# Fitting a nanobody to a helix-turn-helix protein

The starting design is a 122-residue nanobody set against the helices and loops of a DNA-binding helix-turn-helix protein from Megasphaera. Every structure, gain, loss and neutral effect described here is a computational estimate, not a measurement.

Target sequence: MPKVNLEFIKKRRKELHITQAEMATALGLSSSSGYNHYENGNRRFTANIMPMMAKILKCSIENLYT

Starting nanobody: QVQLAESGGGLVQAGGSLRLSCAASGRFDNVFIMGWFRQAPGKERDFVAGIFWDDDFTYYADSVKGRFTITRDNYKNTLYLQMDSLKPEDTAVYYCKGGTFDRSSGKGSLVWGQGTLVTVSS

A model of the two together, with the target as the first chain:
Amino acid sequence: MPKVNLEFIKKRRKELHITQAEMATALGLSSSSGYNHYENGNRRFTANIMPMMAKILKCSIENLYT
Amino acid sequence: QVQLAESGGGLVQAGGSLRLSCAASGRFDNVFIMGWFRQAPGKERDFVAGIFWDDDFTYYADSVKGRFTITRDNYKNTLYLQMDSLKPEDTAVYYCKGGTFDRSSGKGSLVWGQGTLVTVSS
């Protein structure tokens, strides 16, 4: 079962200089603190946002999983 | 390297409109994302609106959605922010942000403009 690679997501976002507020807004999330819960593993990313996640992070969907 | 310069700020009455410009110069071919941020006195710099340069996908902070419109002119390498129905709460220094991506290194870089002041009087 593939697992979301939180380490990659956090590192890649920082490499691209994208704020958590930008991520939240582009993904249609209600707040940057809501995004923070996903990135820190307090809430699981849902499958429906993963294509937009890959677009924002300039990577493949497969890169988002271990 | 890309350089960004904002213009179009000024004093406007509540309910009015203003259009900000962000002119990009230098190497522009690796810019993939651009946006507007704002910083009110005594506050942190907040996200306002963003655009993916390659497909024109736009996204807006809830506080400005329906009132502000981000657009671009790819011919002039210029980003715009049309601000309508302005409120005193919109008073801030507005900054243009550019995000670049180098395909060969896989690394991104960040560029900010100098900022342009928008003052909305009641």

Numbering runs sequentially along each chain rather than by an antibody scheme, and residues belong to the nanobody unless marked as the target's.

In CDR1, Phe32 rests on target Leu16 and Lys58. In CDR2, Phe52, Phe57 and Tyr59 cover target Thr25, Ala26, Met52, Lys55 and Ile56, while framework Phe37 and Phe47 lean on target Glu22. CDR3 reaches the region around target His17. The best design so far, called the reference, is the basis of each trial.

## CDR3 and CDR1 around target Leu16 and His17

Problem 1. What happens to binding if we go with Asp54 to Val, Gly108 to Leu and Ser109 to Tyr?

Solution. Predicted binding gets much weaker, and no reliable pose emerges. In the reference, Gly108 hydrogen-bonds through its backbone to target His17, while Asp54 and Ser109 only graze the target. Larger side chains may crowd the target loop, but no single replacement can be blamed.

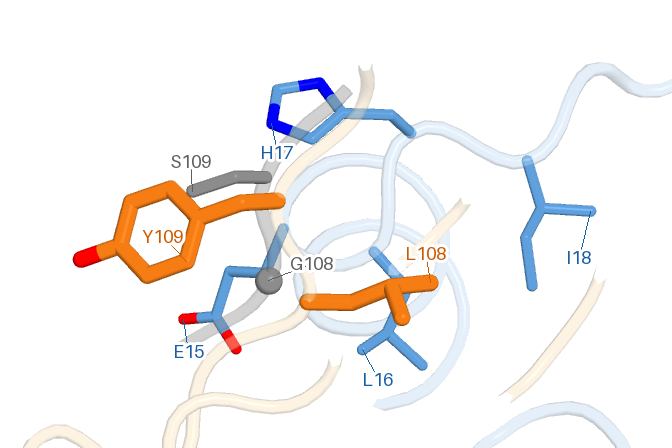
Gly108 to Leu and Ser109 to Tyr are overlaid on the reference pose, with old side chains gray, new ones orange and target Glu15 through Ile18 blue. Throughout, dashed lines are the polar contacts of just the one model drawn; a bond that most other predictions lack is treated as absent in the text.

Problem 2. Determine whether Gly108 to Ser alone retains, exceeds or falls short of the reference's binding.

Solution. It is predicted to fall far short. Even this small side chain leaves the nanobody without a convincing placement. The close backbone approach to target His17 probably needs glycine's tiny size or unusual flexibility.

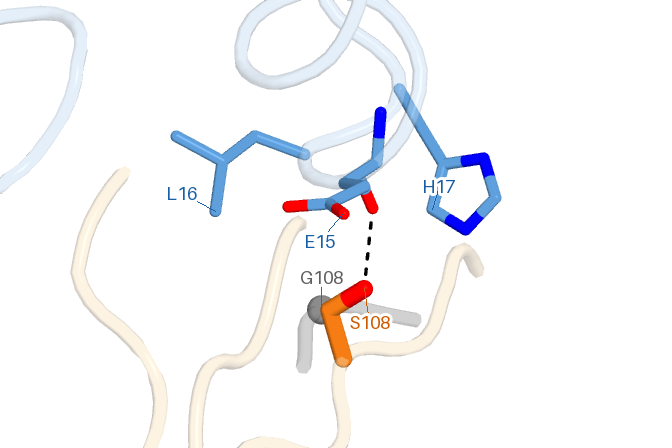
Gly108 to Ser is shown beside target Glu15, Leu16 and His17.

Problem 3. Comment on whether Phe32 to Met favours or disfavours binding.

Solution. It strongly disfavours predicted binding. The ring lies against target Leu16 and Lys58, whereas the methionine variant cannot be positioned with confidence. Both side chains are hydrophobic, so the ring's flat, rigid shape may matter.

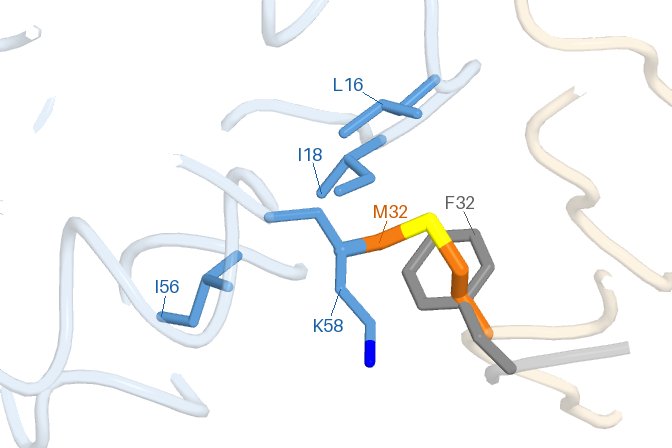
Phe32 to Met appears among target Leu16, Ile18, Ile56 and Lys58.

Problem 4. What happens to binding with Leu110 to Lys?

Solution. It is predicted to improve, and this variant becomes the reference. Lysine lies against target His17 as leucine does, and elsewhere Phe52 gains contact with target Met52. Lysine's hydrocarbon stem may preserve the packing while its charged tip faces water, though the contacts do not clearly explain the gain.

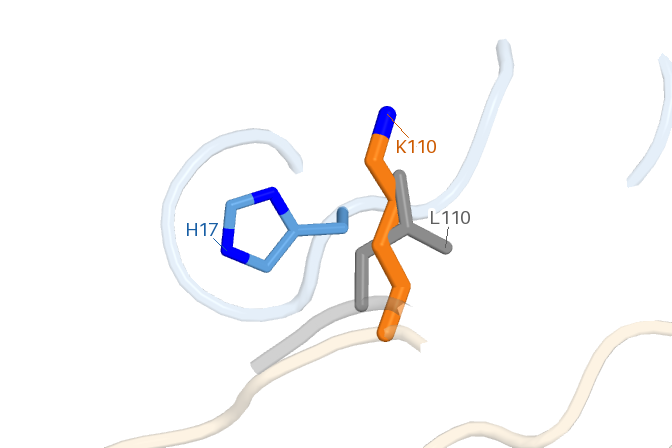
Leu110 to Lys is shown next to target His17.

## The aromatic patches and their polar neighbours

Problem 5. Does combining Phe32 to Asp, Phe57 to Ile and Lys97 to Arg retain, exceed or fall short of the reference's binding?

Solution. Computed binding falls far short, with no dependable pose. In the reference, the rings touch target Lys58 and Met52, while Lys97 forms a salt bridge with target Glu22 and hydrogen-bonds to the target's His17 backbone. Lost rings could be responsible, as could arginine's broader tip.

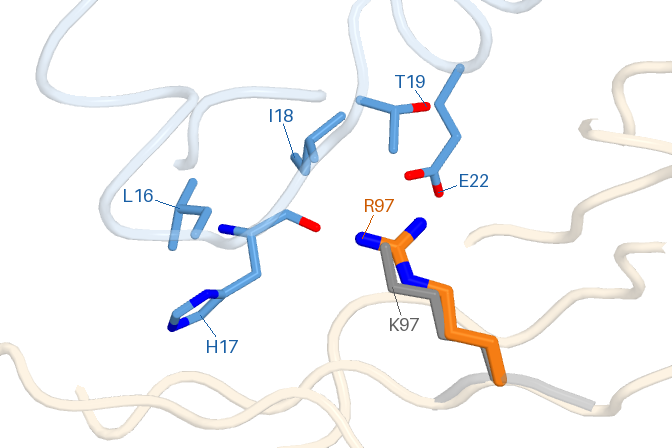
Lys97 to Arg is overlaid on the reference pose near target His17 and Glu22.

Problem 6. Do Phe52 to Gly, Phe57 to Trp and Lys110 to Glu together favour or disfavour binding?

Solution. They heavily disfavour modelled binding, and the placement becomes uncertain. Glycine removes the ring covering target Met52, Lys55 and Ile56, tryptophan enlarges its neighbour, and glutamate reverses the charge beside target His17. Any of these could contribute.

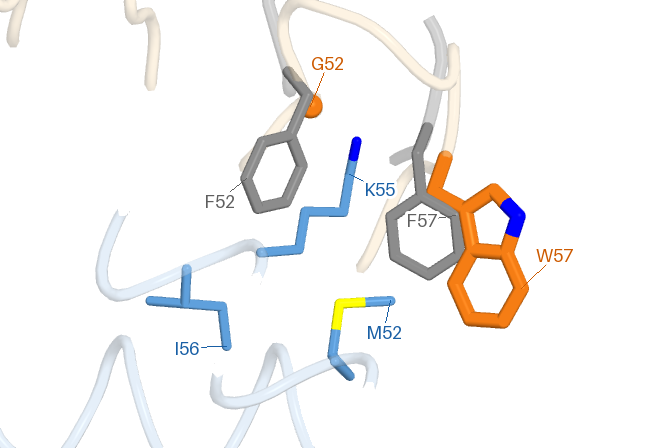
Phe57 to Trp and Phe52 to Gly are overlaid on the reference pose by target Met52, Lys55 and Ile56.

Problem 7. What happens if we go with Phe32 to Met, Arg103 to His and Ser109 to Arg?

Solution. Predicted binding gets much weaker, which the contacts fail to explain. Met32 touches target Leu16 and Lys58, His103 removes a like-charge pairing with target Lys58, and Arg109 still skims target His17. Gly108 even gains a backbone hydrogen bond to target Glu15. Phe32 to Met, damaging alone, is a plausible cause.

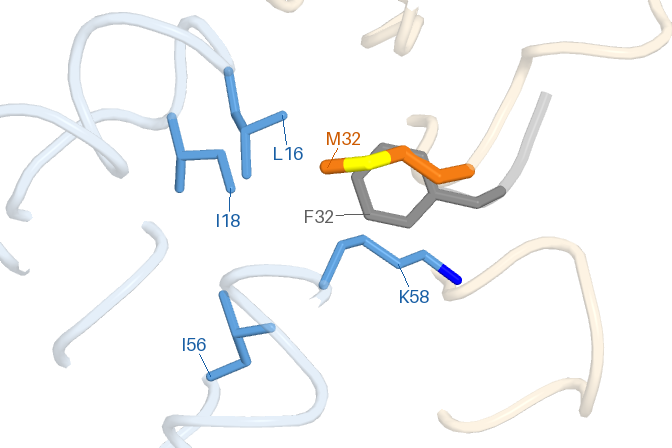
Phe32 to Met is drawn with target Leu16, Ile18, Ile56 and Lys58.

Problem 8. Determine whether combining Asp55 to Asn, Gly99 to Asn and Gly106 to Arg retains, exceeds or falls short of the reference's binding.

Solution. It is predicted to exceed it, and all three replacements join Lys110 in the reference. Where Gly99 has no lasting contact, Asn99 hydrogen-bonds to the backbone of target Leu16 and His17, a role that suits an amide. Position 55 loses its salt bridge to target Lys55, but Asp54 takes it over.

Arg106 trades a backbone hydrogen bond to target Arg12 for a like-charge approach, while Arg103 no longer sits near target Lys58. Asn99 is an appealing explanation for the gain, but its effect is not isolated.

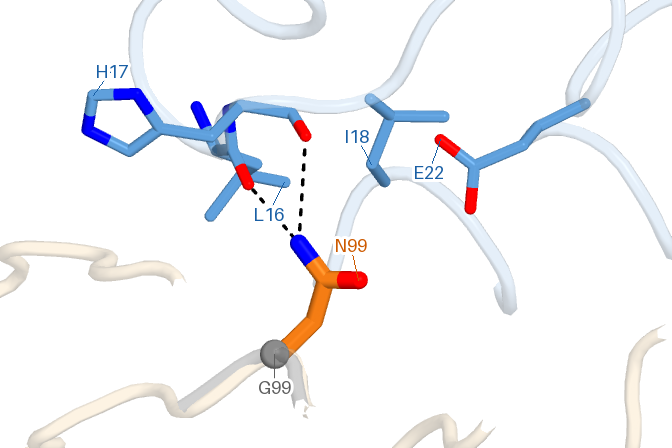
Gly99 to Asn appears beside target Leu16, His17, Ile18 and Glu22.

Problem 9. Comment on whether Phe57 to Asn, Gly108 to His and Ser109 to Gln together favour or disfavour binding.

Solution. They strongly disfavour predicted binding, leaving no trustworthy pose. A polar amide replaces the ring on target Met52, and larger residues enter where CDR3 brushes target Glu15 through His17. This fits a need for Gly108 without proving it.

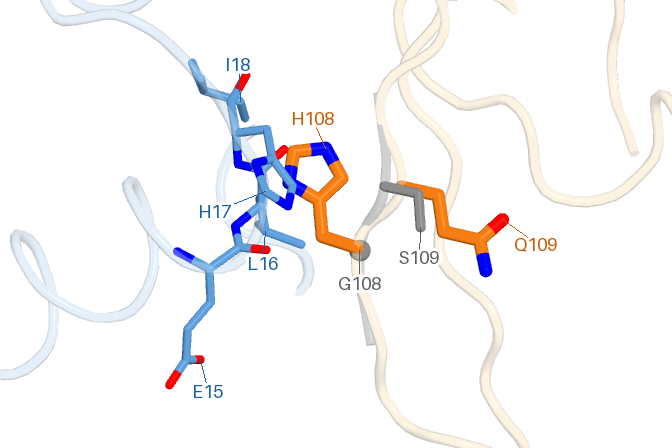
Gly108 to His and Ser109 to Gln are overlaid on the reference pose along target Glu15 through Ile18.

Problem 10. What happens to binding with Asn55 to Tyr, Lys97 to Asp and Asn99 to His?

Solution. It is expected to weaken greatly, and no clear arrangement emerges. Asn55 only grazes target Lys55, but Lys97 and Asn99 both hold the target backbone. Aspartate would also face the negative target Glu22, plausibly turning attraction into repulsion.

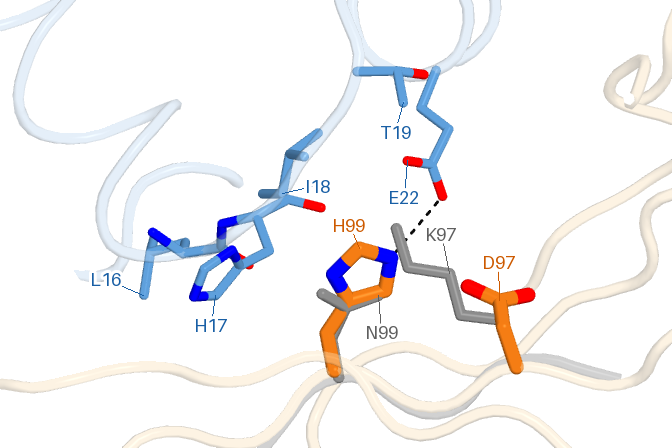
Asn99 to His and Lys97 to Asp are shown near target Leu16, His17 and Glu22.

## The middle of CDR3

Problem 11. Determine whether Phe101 to Val retains, exceeds or falls short of the reference's binding.

Solution. It roughly retains predicted binding, and the reference keeps Phe101. Valine still meets target Leu16 and Lys58, while Phe32 gains contact with target Leu16 and the Arg106 backbone hydrogen-bonds to target Arg12. A smaller hydrophobic residue seems sufficient here.

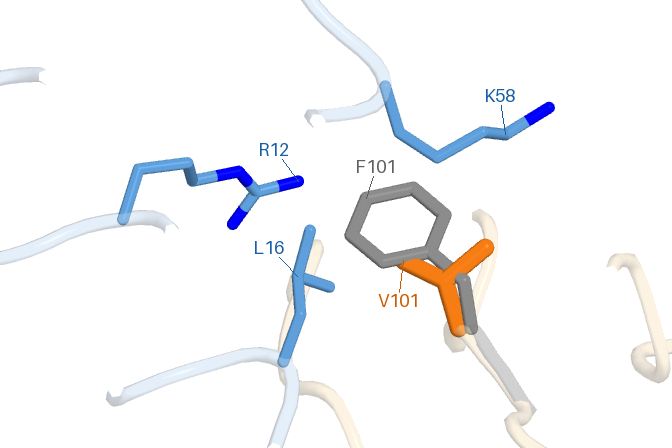
Phe101 to Val appears with target Arg12, Leu16 and Lys58.

Problem 12. Does Ser105 to Thr favour or disfavour binding?

Solution. It does neither in the prediction, so Ser105 stays. Neither side chain holds a consistent contact, and the extra methyl group presumably faces solvent.

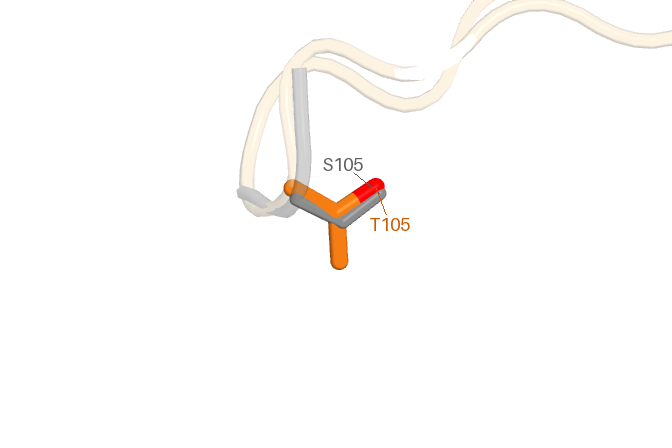
Ser105 to Thr is shown with no target residue close enough to draw.

## The surfaces around target Met52 and Lys58

Problem 13. What happens if we go with Phe32 to Glu, Phe57 to Trp and Lys97 to His?

Solution. Computed binding gets much weaker, without a credible pose. Glutamate replaces a ring now resting on target Ile18 and Lys58, and tryptophan adds bulk at target Met52. Histidine, shorter and mostly neutral, is unlikely to keep the salt bridge to target Glu22. These effects cannot be separated.

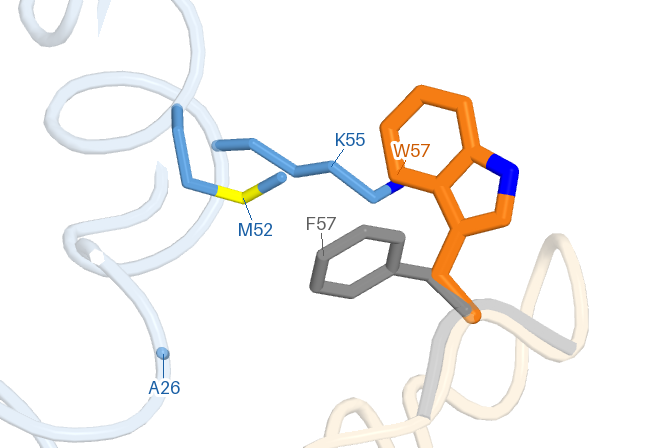
Phe57 to Trp is overlaid on the reference pose near target Ala26, Met52 and Lys55.

Problem 14. Does combining Phe32 to Trp, Ile33 to Phe and Phe101 to Leu retain, exceed or fall short of the reference's binding?

Solution. It is predicted to fall far short, with the placement unresolved. The original residues cluster around target Leu16, Ile18 and Lys58. Since position 101 tolerates valine, crowding by the enlarged CDR1 pair is the likelier cause.

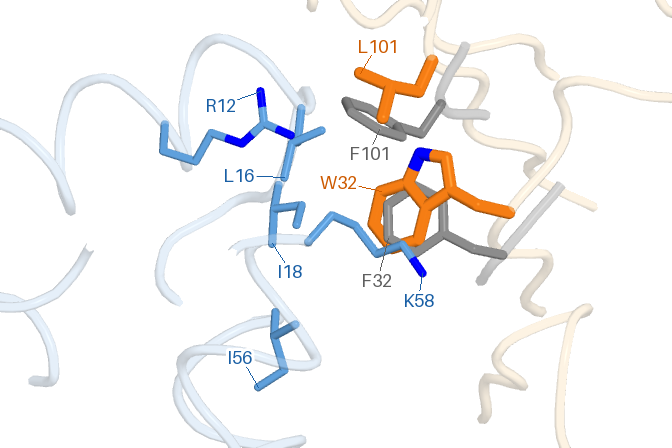
Phe32 to Trp and Phe101 to Leu appear near target Leu16, Ile18 and Lys58.

Problem 15. Comment on whether Phe57 to Val favours or disfavours binding.

Solution. It disfavours predicted binding. Phenylalanine rests on target Met52, whereas valine makes no stable contact, probably because it is too short to reach.

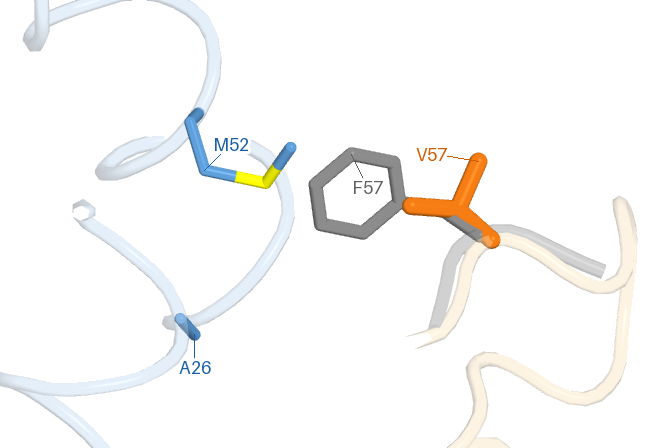
Phe57 to Val is shown beside target Ala26 and Met52.

Problem 16. What happens to binding with Phe52 to Ile?

Solution. Nothing really; predicted binding is roughly unchanged, and Phe52 stays. Isoleucine keeps contact with target Met52 but gives up target Lys55 and Ile56. New contacts may compensate, as Asn55 settles against target Lys55 and Phe32 against target Leu16.

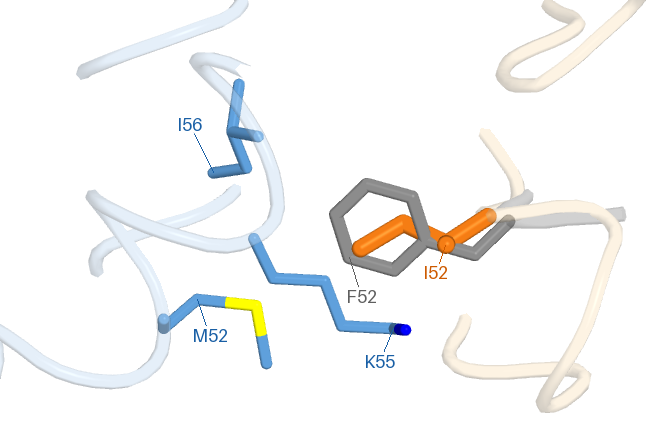
Phe52 to Ile appears with target Met52, Lys55 and Ile56.

## The whole interface

The best design carries Asp55 to Asn, Gly99 to Asn, Gly106 to Arg and Leu110 to Lys. Its interface is confidently modelled, and its predicted binding is far better than the starting design's.

Best design: QVQLAESGGGLVQAGGSLRLSCAASGRFDNVFIMGWFRQAPGKERDFVAGIFWDNDFTYYADSVKGRFTITRDNYKNTLYLQMDSLKPEDTAVYYCKGNTFDRSSRKGSKVWGQGTLVTVSS

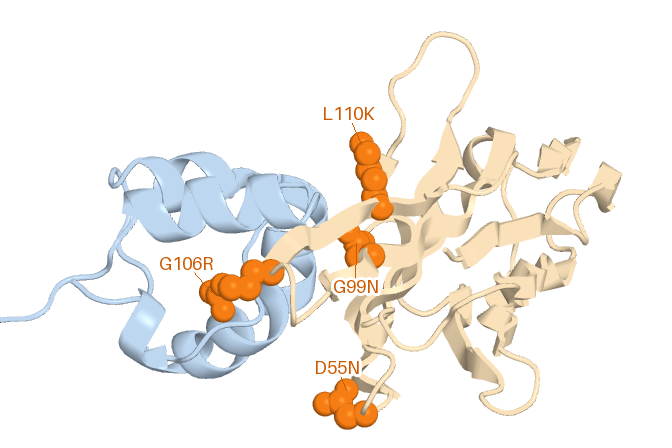
The complex shows the target in pale blue and the nanobody in pale orange, with changed side chains as orange spheres.

The predictions favour polar contacts around target His17, flanked by hydrophobic packing. Lys97 supplies a long, positive partner for target Glu22, and Asn99 an amide for the target backbone, though neither is tested alone. Lysine is preferred to leucine at 110, and aspartate at 54 or 55 can pair with target Lys55.

Single replacements support keeping glycine at 108 and phenylalanine at 32 and 57, while 52 and 101 accept smaller hydrophobic residues. Phe37, Phe47 and Tyr59 add aromatic packing that remains untested. The predictions argue against adding a side chain at 108, swapping the ring at 32 or shortening 57 and, less certainly, against enlarging CDR1 residues or placing a negative charge opposite target Glu22.